Student: How does a binder grip a helical surface where greasy side chains lie among lysines and arginines? It has to cover the hydrophobic parts without stranding the charges. My target is an RNA polymerase alpha subunit C-terminal domain-containing protein from Bacteroidota, and the binder is an 89-residue minibinder.

Target: MESYYYTIVGYLKSAHFIANNMKKPAIARDLLNYELIESGLSSRLKLLAIAKKENINIENVLEKKHKRQNKRIESIYNLKVPTRLKNILIHQGINSIEELSKYTRKQALTFRNAGNKSIDKLESFMAQYGIFFKS

Starting binder: SLYSLKDHKQIEEVISEQAKVFAKKNKEFIKTGASDDQVLDWQDARMDKVVSESREKGYSNKVIEKIKDLVSVLELQMIISIAKFKQNN

A model of the two together, with the target as the first chain:
Amino acid sequence: MESYYYTIVGYLKSAHFIANNMKKPAIARDLLNYELIESGLSSRLKLLAIAKKENINIENVLEKKHKRQNKRIESIYNLKVPTRLKNILIHQGINSIEELSKYTRKQALTFRNAGNKSIDKLESFMAQYGIFFKS
Amino acid sequence: SLYSLKDHKQIEEVISEQAKVFAKKNKEFIKTGASDDQVLDWQDARMDKVVSESREKGYSNKVIEKIKDLVSVLELQMIISIAKFKQNN
Repeated sequence: MESYYYTIVGYLKSAHFIANNMKKPAIARDLLNYELIESGLSSRLKLLAIAKKENINIENVLEKKHKRQNKRIESIYNLKVPTRLKNILIHQGINSIEELSKYTRKQALTFRNAGNKSIDKLESFMAQYGIFFKS
Repeated sequence: SLYSLKDHKQIEEVISEQAKVFAKKNKEFIKTGASDDQVLDWQDARMDKVVSESREKGYSNKVIEKIKDLVSVLELQMIISIAKFKQNN
């Protein structure tokens, strides 16, 4: 049951070890890139296949998880933030808190009616959700 | 290309640590009979913490997005592991 947690780690460590010990760094880098691109999808598909084969019912939990993610993203209008901040985001066409990670702080200061104090409050709110301005 | 060797090292370090955290918490959730909501609350908080710490280290958005993808695999494994235990007990 716990073995799959370490399968991803073992996969990454093996690819990293191979890349560090190859004589041709460009080839090693390409192999690591391929492995990283495919690792998440491949691992997810394997896990779902195991759940299906073993008749493990996860649909209700996954639906709850999906609803939580949608609620976090779609609830900007229901958030406990001043109406002024909501209006800044609405005016800018920003519909979810996660979209703010596409902007630098400097870009956010150019939003209509945005100032340093309002953007500071927005950053504090974003941090509660683990969302940060683009570097 | 898509990821540098530095990127790979950053991703591997984070995922290695989080795999240990998830494995330990999986055992605790099984032992305590955690509800689905307790598991999901913990997972949401864990993801937020991992992203926040990665940004503090200065990791690129591209790296952070891949970290989120791989942590979501750990989340899925935890959901399956706990559901299997509940069905068998």

Tutor: Every structure and binding effect we discuss is computed, not measured. The binder's first helix lies along target Tyr5, Leu12 and Leu36, its second faces Lys64, Lys65 and Arg68, and its third crosses Arg44, Leu47 and Ile58. Each round mutates the working design, the best so far, and only improvements are carried forward.

Student: Do F22W, M78Y and Q87L make it bind better?

Tutor: No, predicted binding stays about the same. Both new rings lose touch with target Tyr5, and Leu87 cannot make glutamine's hydrogen bonds to the backbone of target Asn55 and Asn57. The contacts don't explain why these losses cost so little.

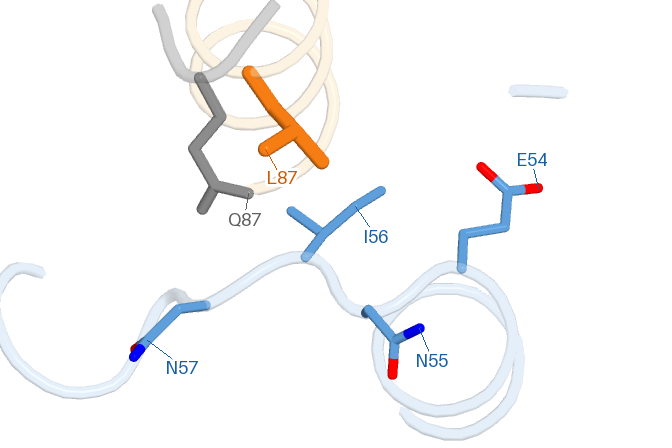
Q87L beside target Glu54, Asn55, Ile56 and Asn57, with the old side chain gray, the new one orange and the target's residues blue. Here and below, any dashes link polar atoms that lie close in one sampled model; the discussion ignores those that don't recur across predictions.

Student: Is it a worse binder after H8F and Q77N?

Tutor: No, it is predicted to bind better, and this becomes the working design. In helix 1, Phe8 keeps histidine's contacts with target Leu32 and Leu36 and adds Leu12 and His16, plausibly because a nonpolar ring suits that leucine-rich patch. In helix 3, Asn77 still hydrogen-bonds to the backbone of target Met1, though no longer to that of Tyr5. This round cannot separate their effects.

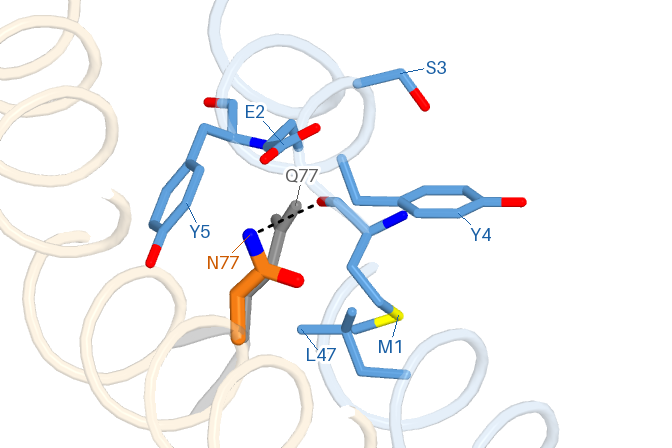
Q77N among target Met1, Glu2, Ser3, Tyr4, Tyr5 and Leu47.

Student: Would M78S, I80Y and S81L bind better or worse than the working design?

Tutor: Worse, by prediction. Tyr80 gains a hydrogen bond to target Glu54 but gives up isoleucine's contacts with Met1, Leu47 and Ile58, so it may fit that hydrophobic hollow poorly. Ser78 loses a backbone hydrogen bond to target Tyr5, while Leu81 still rests on Met1.

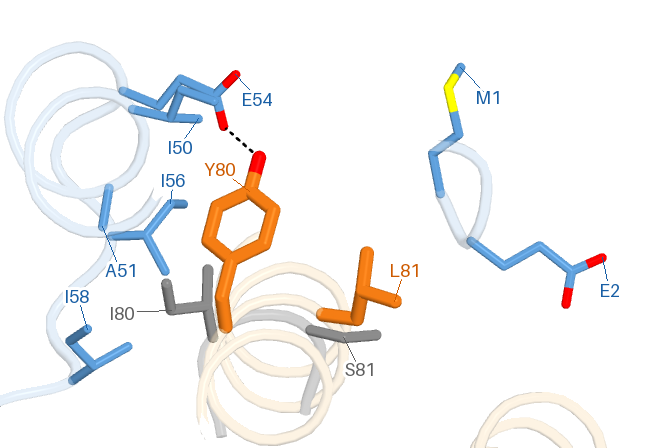
I80Y and S81L near target Met1, Glu2, Ile50, Ala51, Glu54, Ile56 and Ile58.

Student: Suppose F22S and I79F are introduced. What happens?

Tutor: Binding would probably weaken. Ser22 still touches target Tyr5, with much less surface to offer. Phe79 leaves target Ile58 for Leu62 and Lys65, and the binder's Gln43 loses its hydrogen bond to that lysine, which suggests crowding.

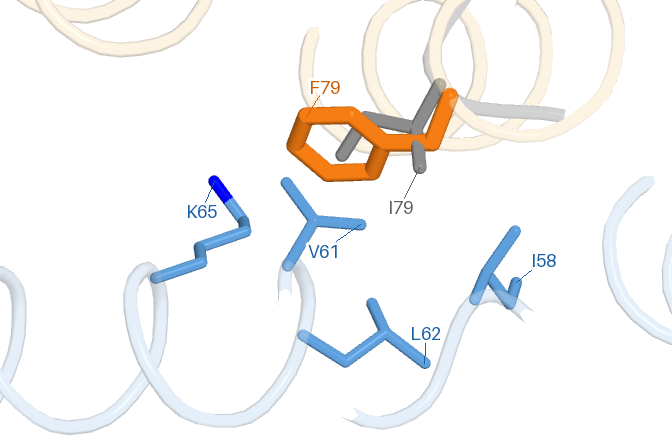
I79F beside target Ile58, Val61, Leu62 and Lys65.

Student: Do D37K, N61A, L74V and E75G improve binding?

Tutor: No, the prediction is worse. The salt bridges from Asp37 to target Lys64 and Arg68 disappear, as does the one from Glu75 to Lys65. Val74 still touches target Tyr5, and position 61 stays off the interface. Putting lysine opposite positive charges, and flexible glycine inside a helix, are both plausible costs.

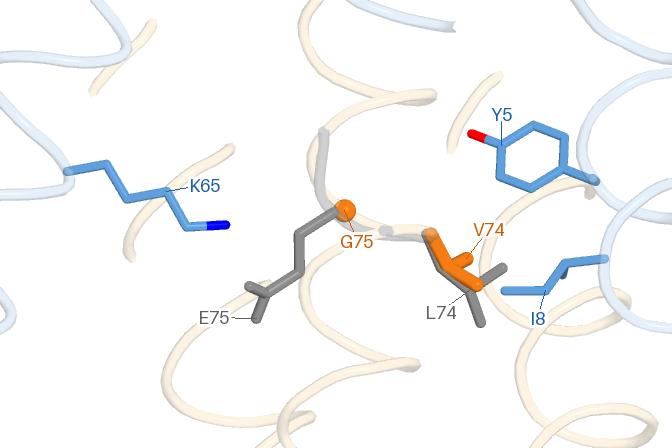
L74V and E75G with target Tyr5, Ile8 and Lys65.

Student: Is the binder worse after Y3F, N61E and K84A?

Tutor: Yes, it is predicted to be. Ala84 still touches target Ile56 but cannot pair with Glu54 as lysine does. In the N-terminal loop, Phe3 keeps the backbone hydrogen bond to target Asn33 but packs only against Leu36. Glu61 makes no lasting contact. The missing salt bridge is one candidate cause.

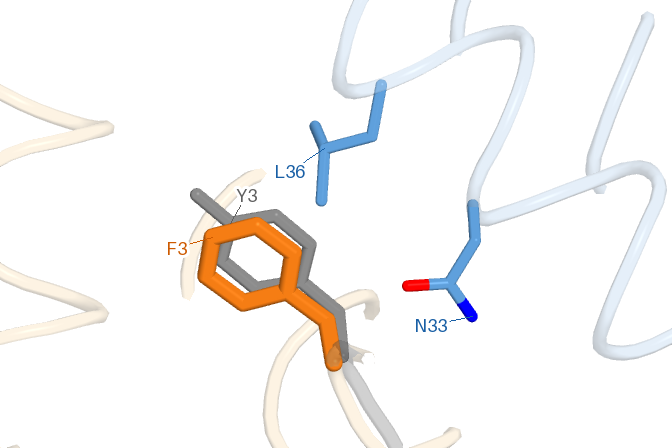
Y3F next to target Asn33 and Leu36.

Student: Would L2F, L70P and K84P be better or worse?

Tutor: Far worse, in the model. Phe2 touches target Asn33 just as leucine does, but Pro70 loses target Ile8 and Ser39, and Pro84 loses the Glu54 salt bridge. Proline has no backbone amide hydrogen, so these mutations probably distort helix 3. Its Lys66, Asp69 and Gln87 also lose hydrogen bonds to the target.

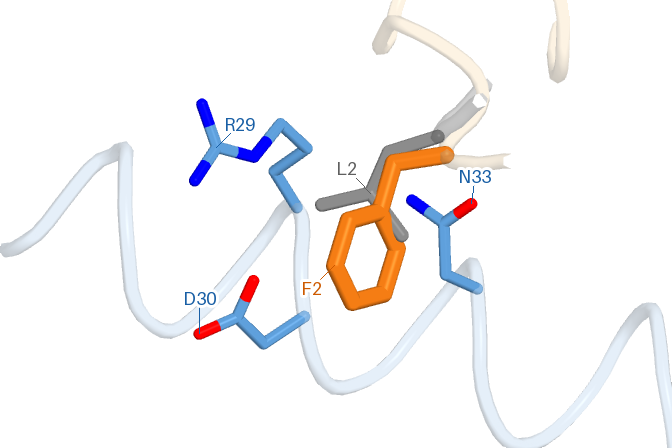
L2F near target Arg29, Asp30 and Asn33.

Student: What happens with K20L, F22I, N26S and L76K?

Tutor: Binding is expected to weaken. Leu76 lies against target Arg44, Leu47 and Leu48, whereas Lys76 packs only with Leu47 and brings positive charge close to Arg44, a likely penalty. The others look milder: Leu20 settles on target Tyr6, Ile22 still touches Tyr5, and Ser26 keeps the hydrogen bond to it.

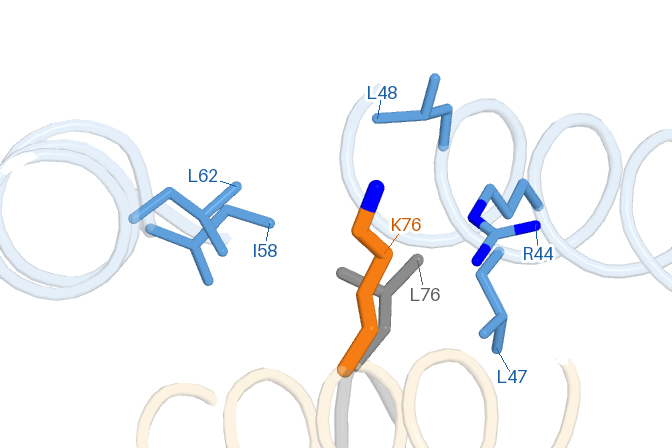
L76K among target Arg44, Leu47, Leu48, Ile58 and Leu62.

Student: Do L40V, L70A and S72P make it bind better?

Tutor: No, predicted binding is far worse. The shorter Val40 no longer reaches target Val61 or Lys64, and Ala70 loses Ile8 and Ser39. Pro72 removes serine's hydrogen bond to target Arg44, and the binder's Asp69 loses its salt bridge there. Again a proline in helix 3 comes with lost packing at position 70, and either could matter.

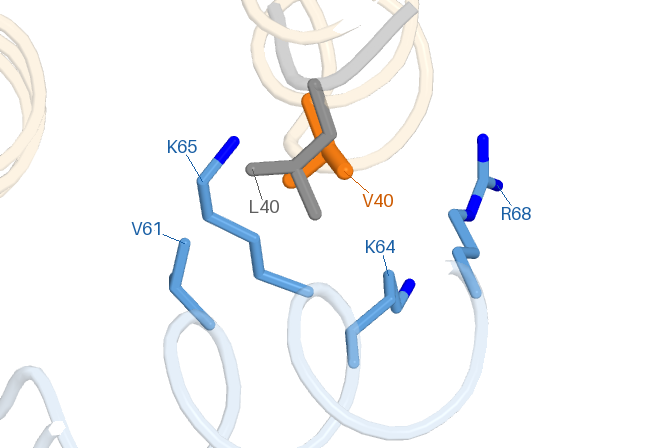
L40V facing target Val61, Lys64, Lys65 and Arg68.

Student: Is it worse after L2N, Y3F, N77I and S81L?

Tutor: Yes, the prediction is worse. Ile77 keeps the packing against target Tyr4, Tyr5 and Leu47 but has no amide to bond with the Met1 backbone, which may be the cost. Asn2 and Leu81 keep their positions' contacts, while Phe3 again stops packing against target Asn33.

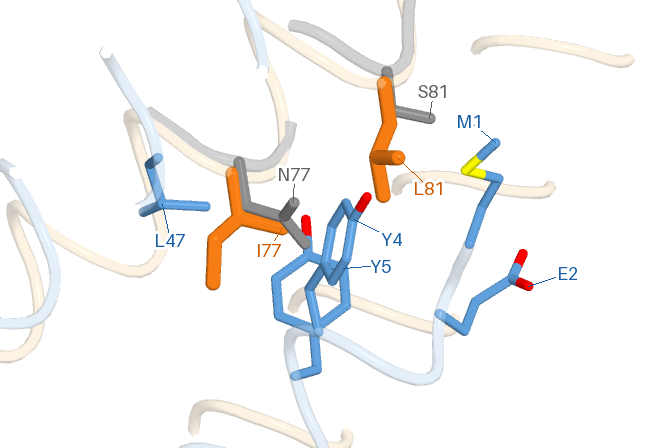
N77I and S81L with target Met1, Glu2, Tyr4, Tyr5 and Leu47.

Student: Would D37L, K66R and K84F be better or worse?

Tutor: Worse, as modelled. Leu37 forfeits the salt bridges to target Lys64 and Arg68. Phe84 spreads over target Met1, Glu54 and Ile56 but cannot pair with the acid. Arg66 keeps the hydrogen bond to the backbone of target Leu36, without lysine's packing. The added hydrophobic surface apparently doesn't repay these losses.

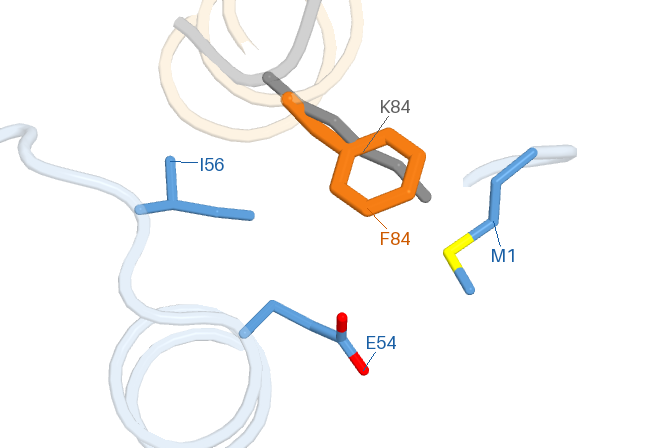
K84F against target Met1, Glu54 and Ile56.

Student: Suppose we introduce N26D and N77Q?

Tutor: Probably little change in binding. Asp26 keeps the hydrogen bond to target Tyr5, and Gln77 keeps the one to the Met1 backbone. Either amide seems to serve at 77, which hints that Phe8 supplies the earlier gain, although N26D clouds the comparison. The working design keeps both asparagines.

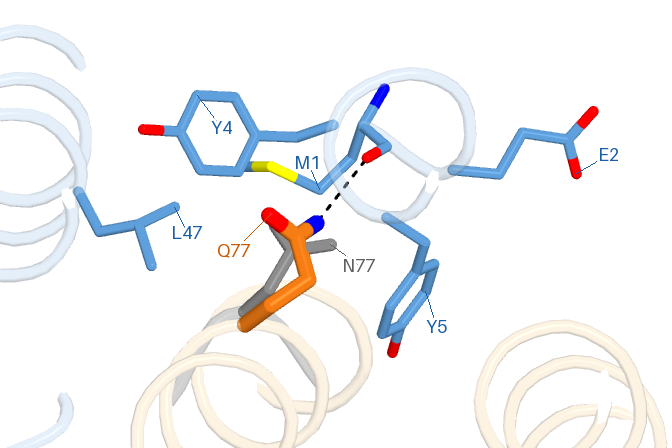
N77Q among target Met1, Glu2, Tyr4, Tyr5 and Leu47.

Student: Do Y3F, L40H, D41H and D44G improve binding?

Tutor: No, it is predicted to weaken. His41 offers target Arg68 a hydrogen bond in place of a salt bridge, Gly44 offers nothing, and the binder's Asp37 loses its bridges too. His40 bonds to the backbone of target Val61 but leaves Arg68. Phe3 keeps tyrosine's contacts this time, so I suspect the loss of acids along helix 2.

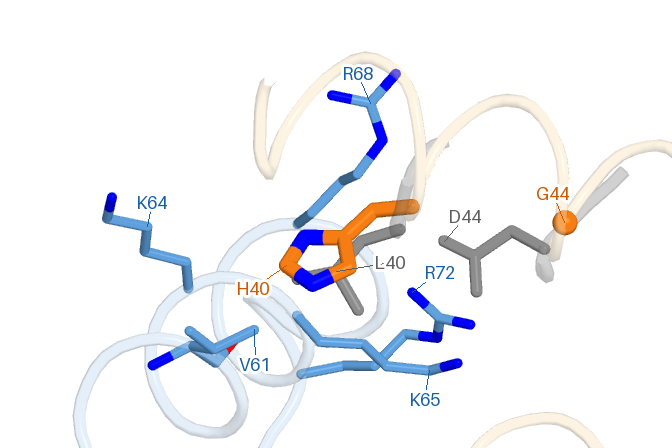
L40H and D44G facing target Val61, Lys64, Lys65, Arg68 and Arg72.

Student: Is the binder worse after E12L, S16N, K20P and D44E?

Tutor: No, it is predicted to bind better, and all four enter the working design. The binder's Leu12 trades glutamate's hydrogen bond to target His16 for packing against target Leu12 and Lys13. Asn16 reaches further than serine, touching target Val9 and hydrogen-bonding to Lys13. Pro20 meets target Tyr6, and Glu44 preserves the Arg68 salt bridge. Helix 1 may simply fit more closely, but no single mutation can take the credit.

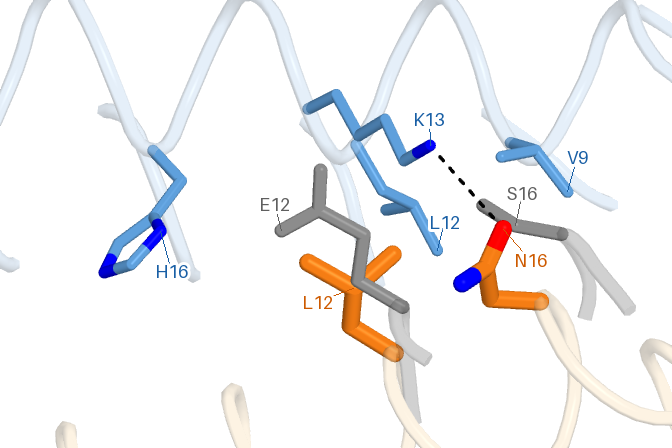
E12L and S16N along target Val9, Leu12, Lys13 and His16.

Student: Would E75V, I80L and A83S be better or worse?

Tutor: Neither; the prediction is about the same. Val75 touches target Lys65 without a salt bridge, so that charge pair looks dispensable. Leu80 stays in the hollow by target Met1, Leu47 and Ala51, exchanging Ile58 for Ile50 and Ile56. Ser83, like alanine, only grazes the target.

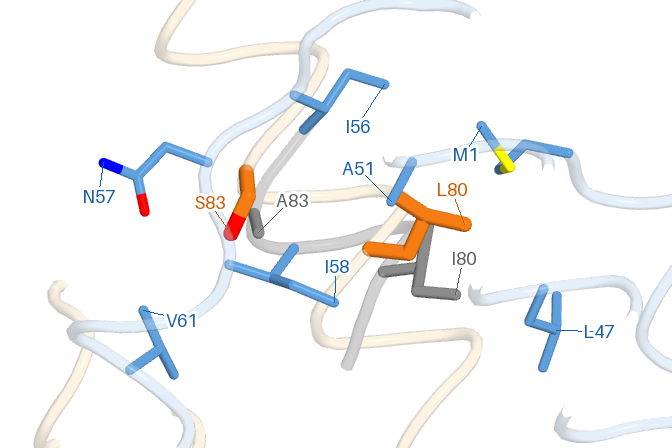
I80L and A83S near target Met1, Leu47, Ala51, Ile56, Asn57, Ile58 and Val61.

Student: What would L2M, P20R, D37S and E75Y do?

Tutor: Probably little, so they are left behind. Met2 reaches target Arg29 and Asn33, and Arg20 touches Tyr6 as proline does. Ser37 and Tyr75 give up their salt bridges, though the binder's Asp36 picks up target Lys64. That may compensate, but it also happens in the weaker D37K and D37L variants. Losing Asp37 alone therefore seems insufficient to explain those results.

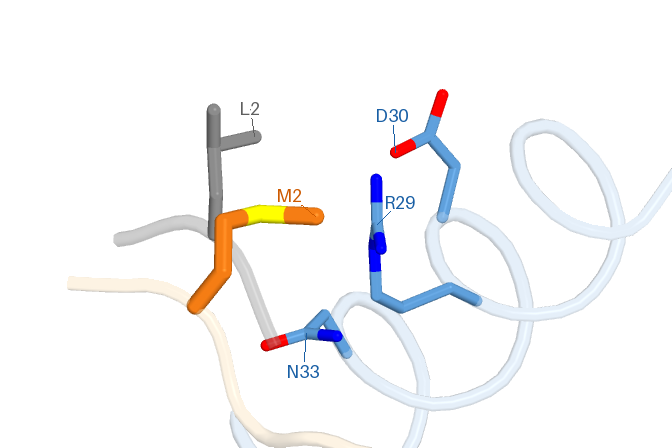
L2M beside target Arg29, Asp30 and Asn33.

Student: Do F8L, F22M, I79L and I80V make it bind better?

Tutor: No, predicted binding drops. Leu8 gains target Arg29 but loses Leu12 and His16, and Met22 only brushes Tyr5. Leu79 retains just target Val61, while Val80 gains Tyr4 but loses Met1, Leu47 and Ala51. Hydrophobicity alone doesn't seem enough; size and shape probably matter too.

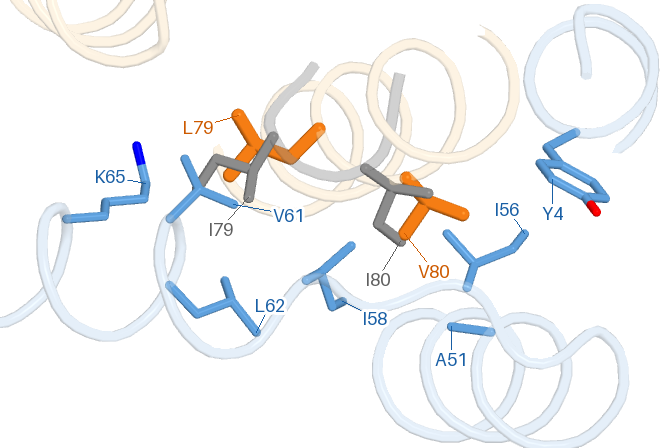
I80V and I79L with target Tyr4, Ala51, Ile56, Ile58, Val61, Leu62 and Lys65.

Student: Is it worse after L5F, Q43L and K86R?

Tutor: No, the model has it binding better, so this is the new working design. Leu5 hardly reaches the target, whereas Phe5 nestles against its Pro25, Ala28, Arg29 and Leu32. Leu43 drops glutamine's hydrogen bond to target Lys65, and position 86 makes no lasting contact either way. The ring's new packing is the likeliest explanation, though it isn't tested alone.

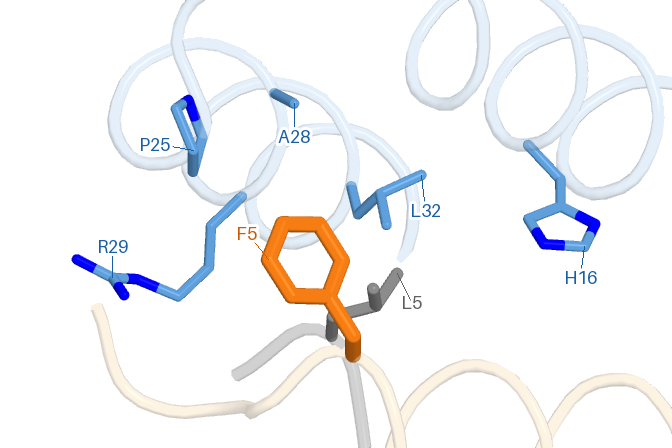
L5F among target His16, Pro25, Ala28, Arg29 and Leu32.

Student: Would L12E, P20K, N77M and M78I be better or worse?

Tutor: Far worse, by prediction. Glu12 regains the hydrogen bond to target His16 but leaves target Leu12, and the binder's Asn16 loses its bond to Lys13. Met77, like isoleucine earlier, keeps the packing but loses the hydrogen bond to the backbone of target Met1. Lys20 touches target Tyr6, and Ile78 keeps the backbone bond to Tyr5. Undoing part of an earlier gain while removing the amide may explain the drop.

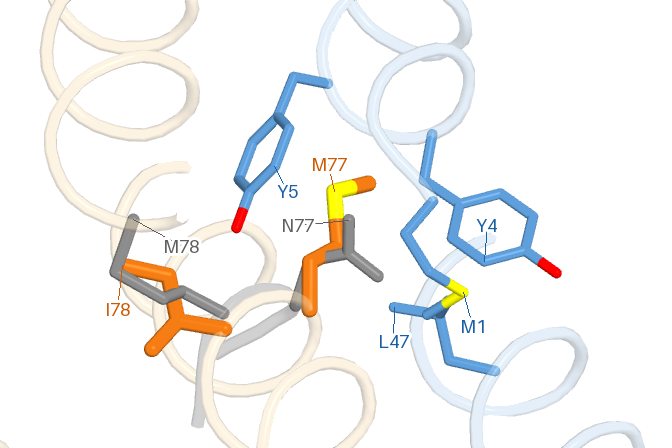
N77M and M78I beside target Met1, Tyr4, Tyr5 and Leu47.

Student: Which design comes out best overall?

Tutor: The one carrying L5F, H8F, E12L, S16N, K20P, Q43L, D44E, Q77N and K86R. It is predicted to bind far better than the start, with a confidently modelled interface.

Final binder: SLYSFKDFKQILEVINEQAPVFAKKNKEFIKTGASDDQVLDWLEARMDKVVSESREKGYSNKVIEKIKDLVSVLELNMIISIAKFRQNN

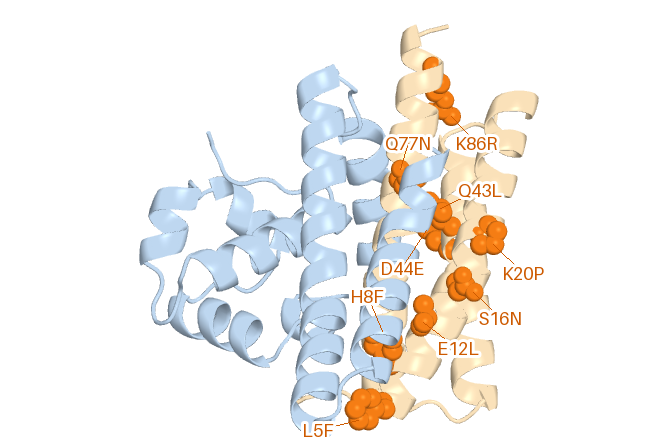
The whole final complex, with the target pale blue, the binder pale orange and the side chains that differ from the start as orange spheres.

Student: So what does this target want from a binder?

Tutor: Since the mutations come in groups, each preference is an inference. On helix 1, the predictions favor phenylalanines at 5 and 8 around target Leu32, leucine at 12 against target Leu12, and asparagine at 16 beside Lys13. On helix 2, they favor leucine at 40 and acids at 41 and 44 facing target Arg68. The salt bridges from binder positions 37 and 75 look more negotiable.

On helix 3, they favor leucine at 70 and 76, isoleucine at 79, and isoleucine or leucine at 80, covering the hydrophobic surface around target Ile8, Leu47 and Ile58. Polar partners go with them: asparagine or glutamine at 77 for the backbone of target Met1, and lysine at 84 for Glu54.

They disfavor prolines in helix 3, positive charge beside target Arg44 or Arg68, stripping several acids from helix 2, a purely hydrophobic residue at 77, and side chains too bulky or too short for the hollow at 80.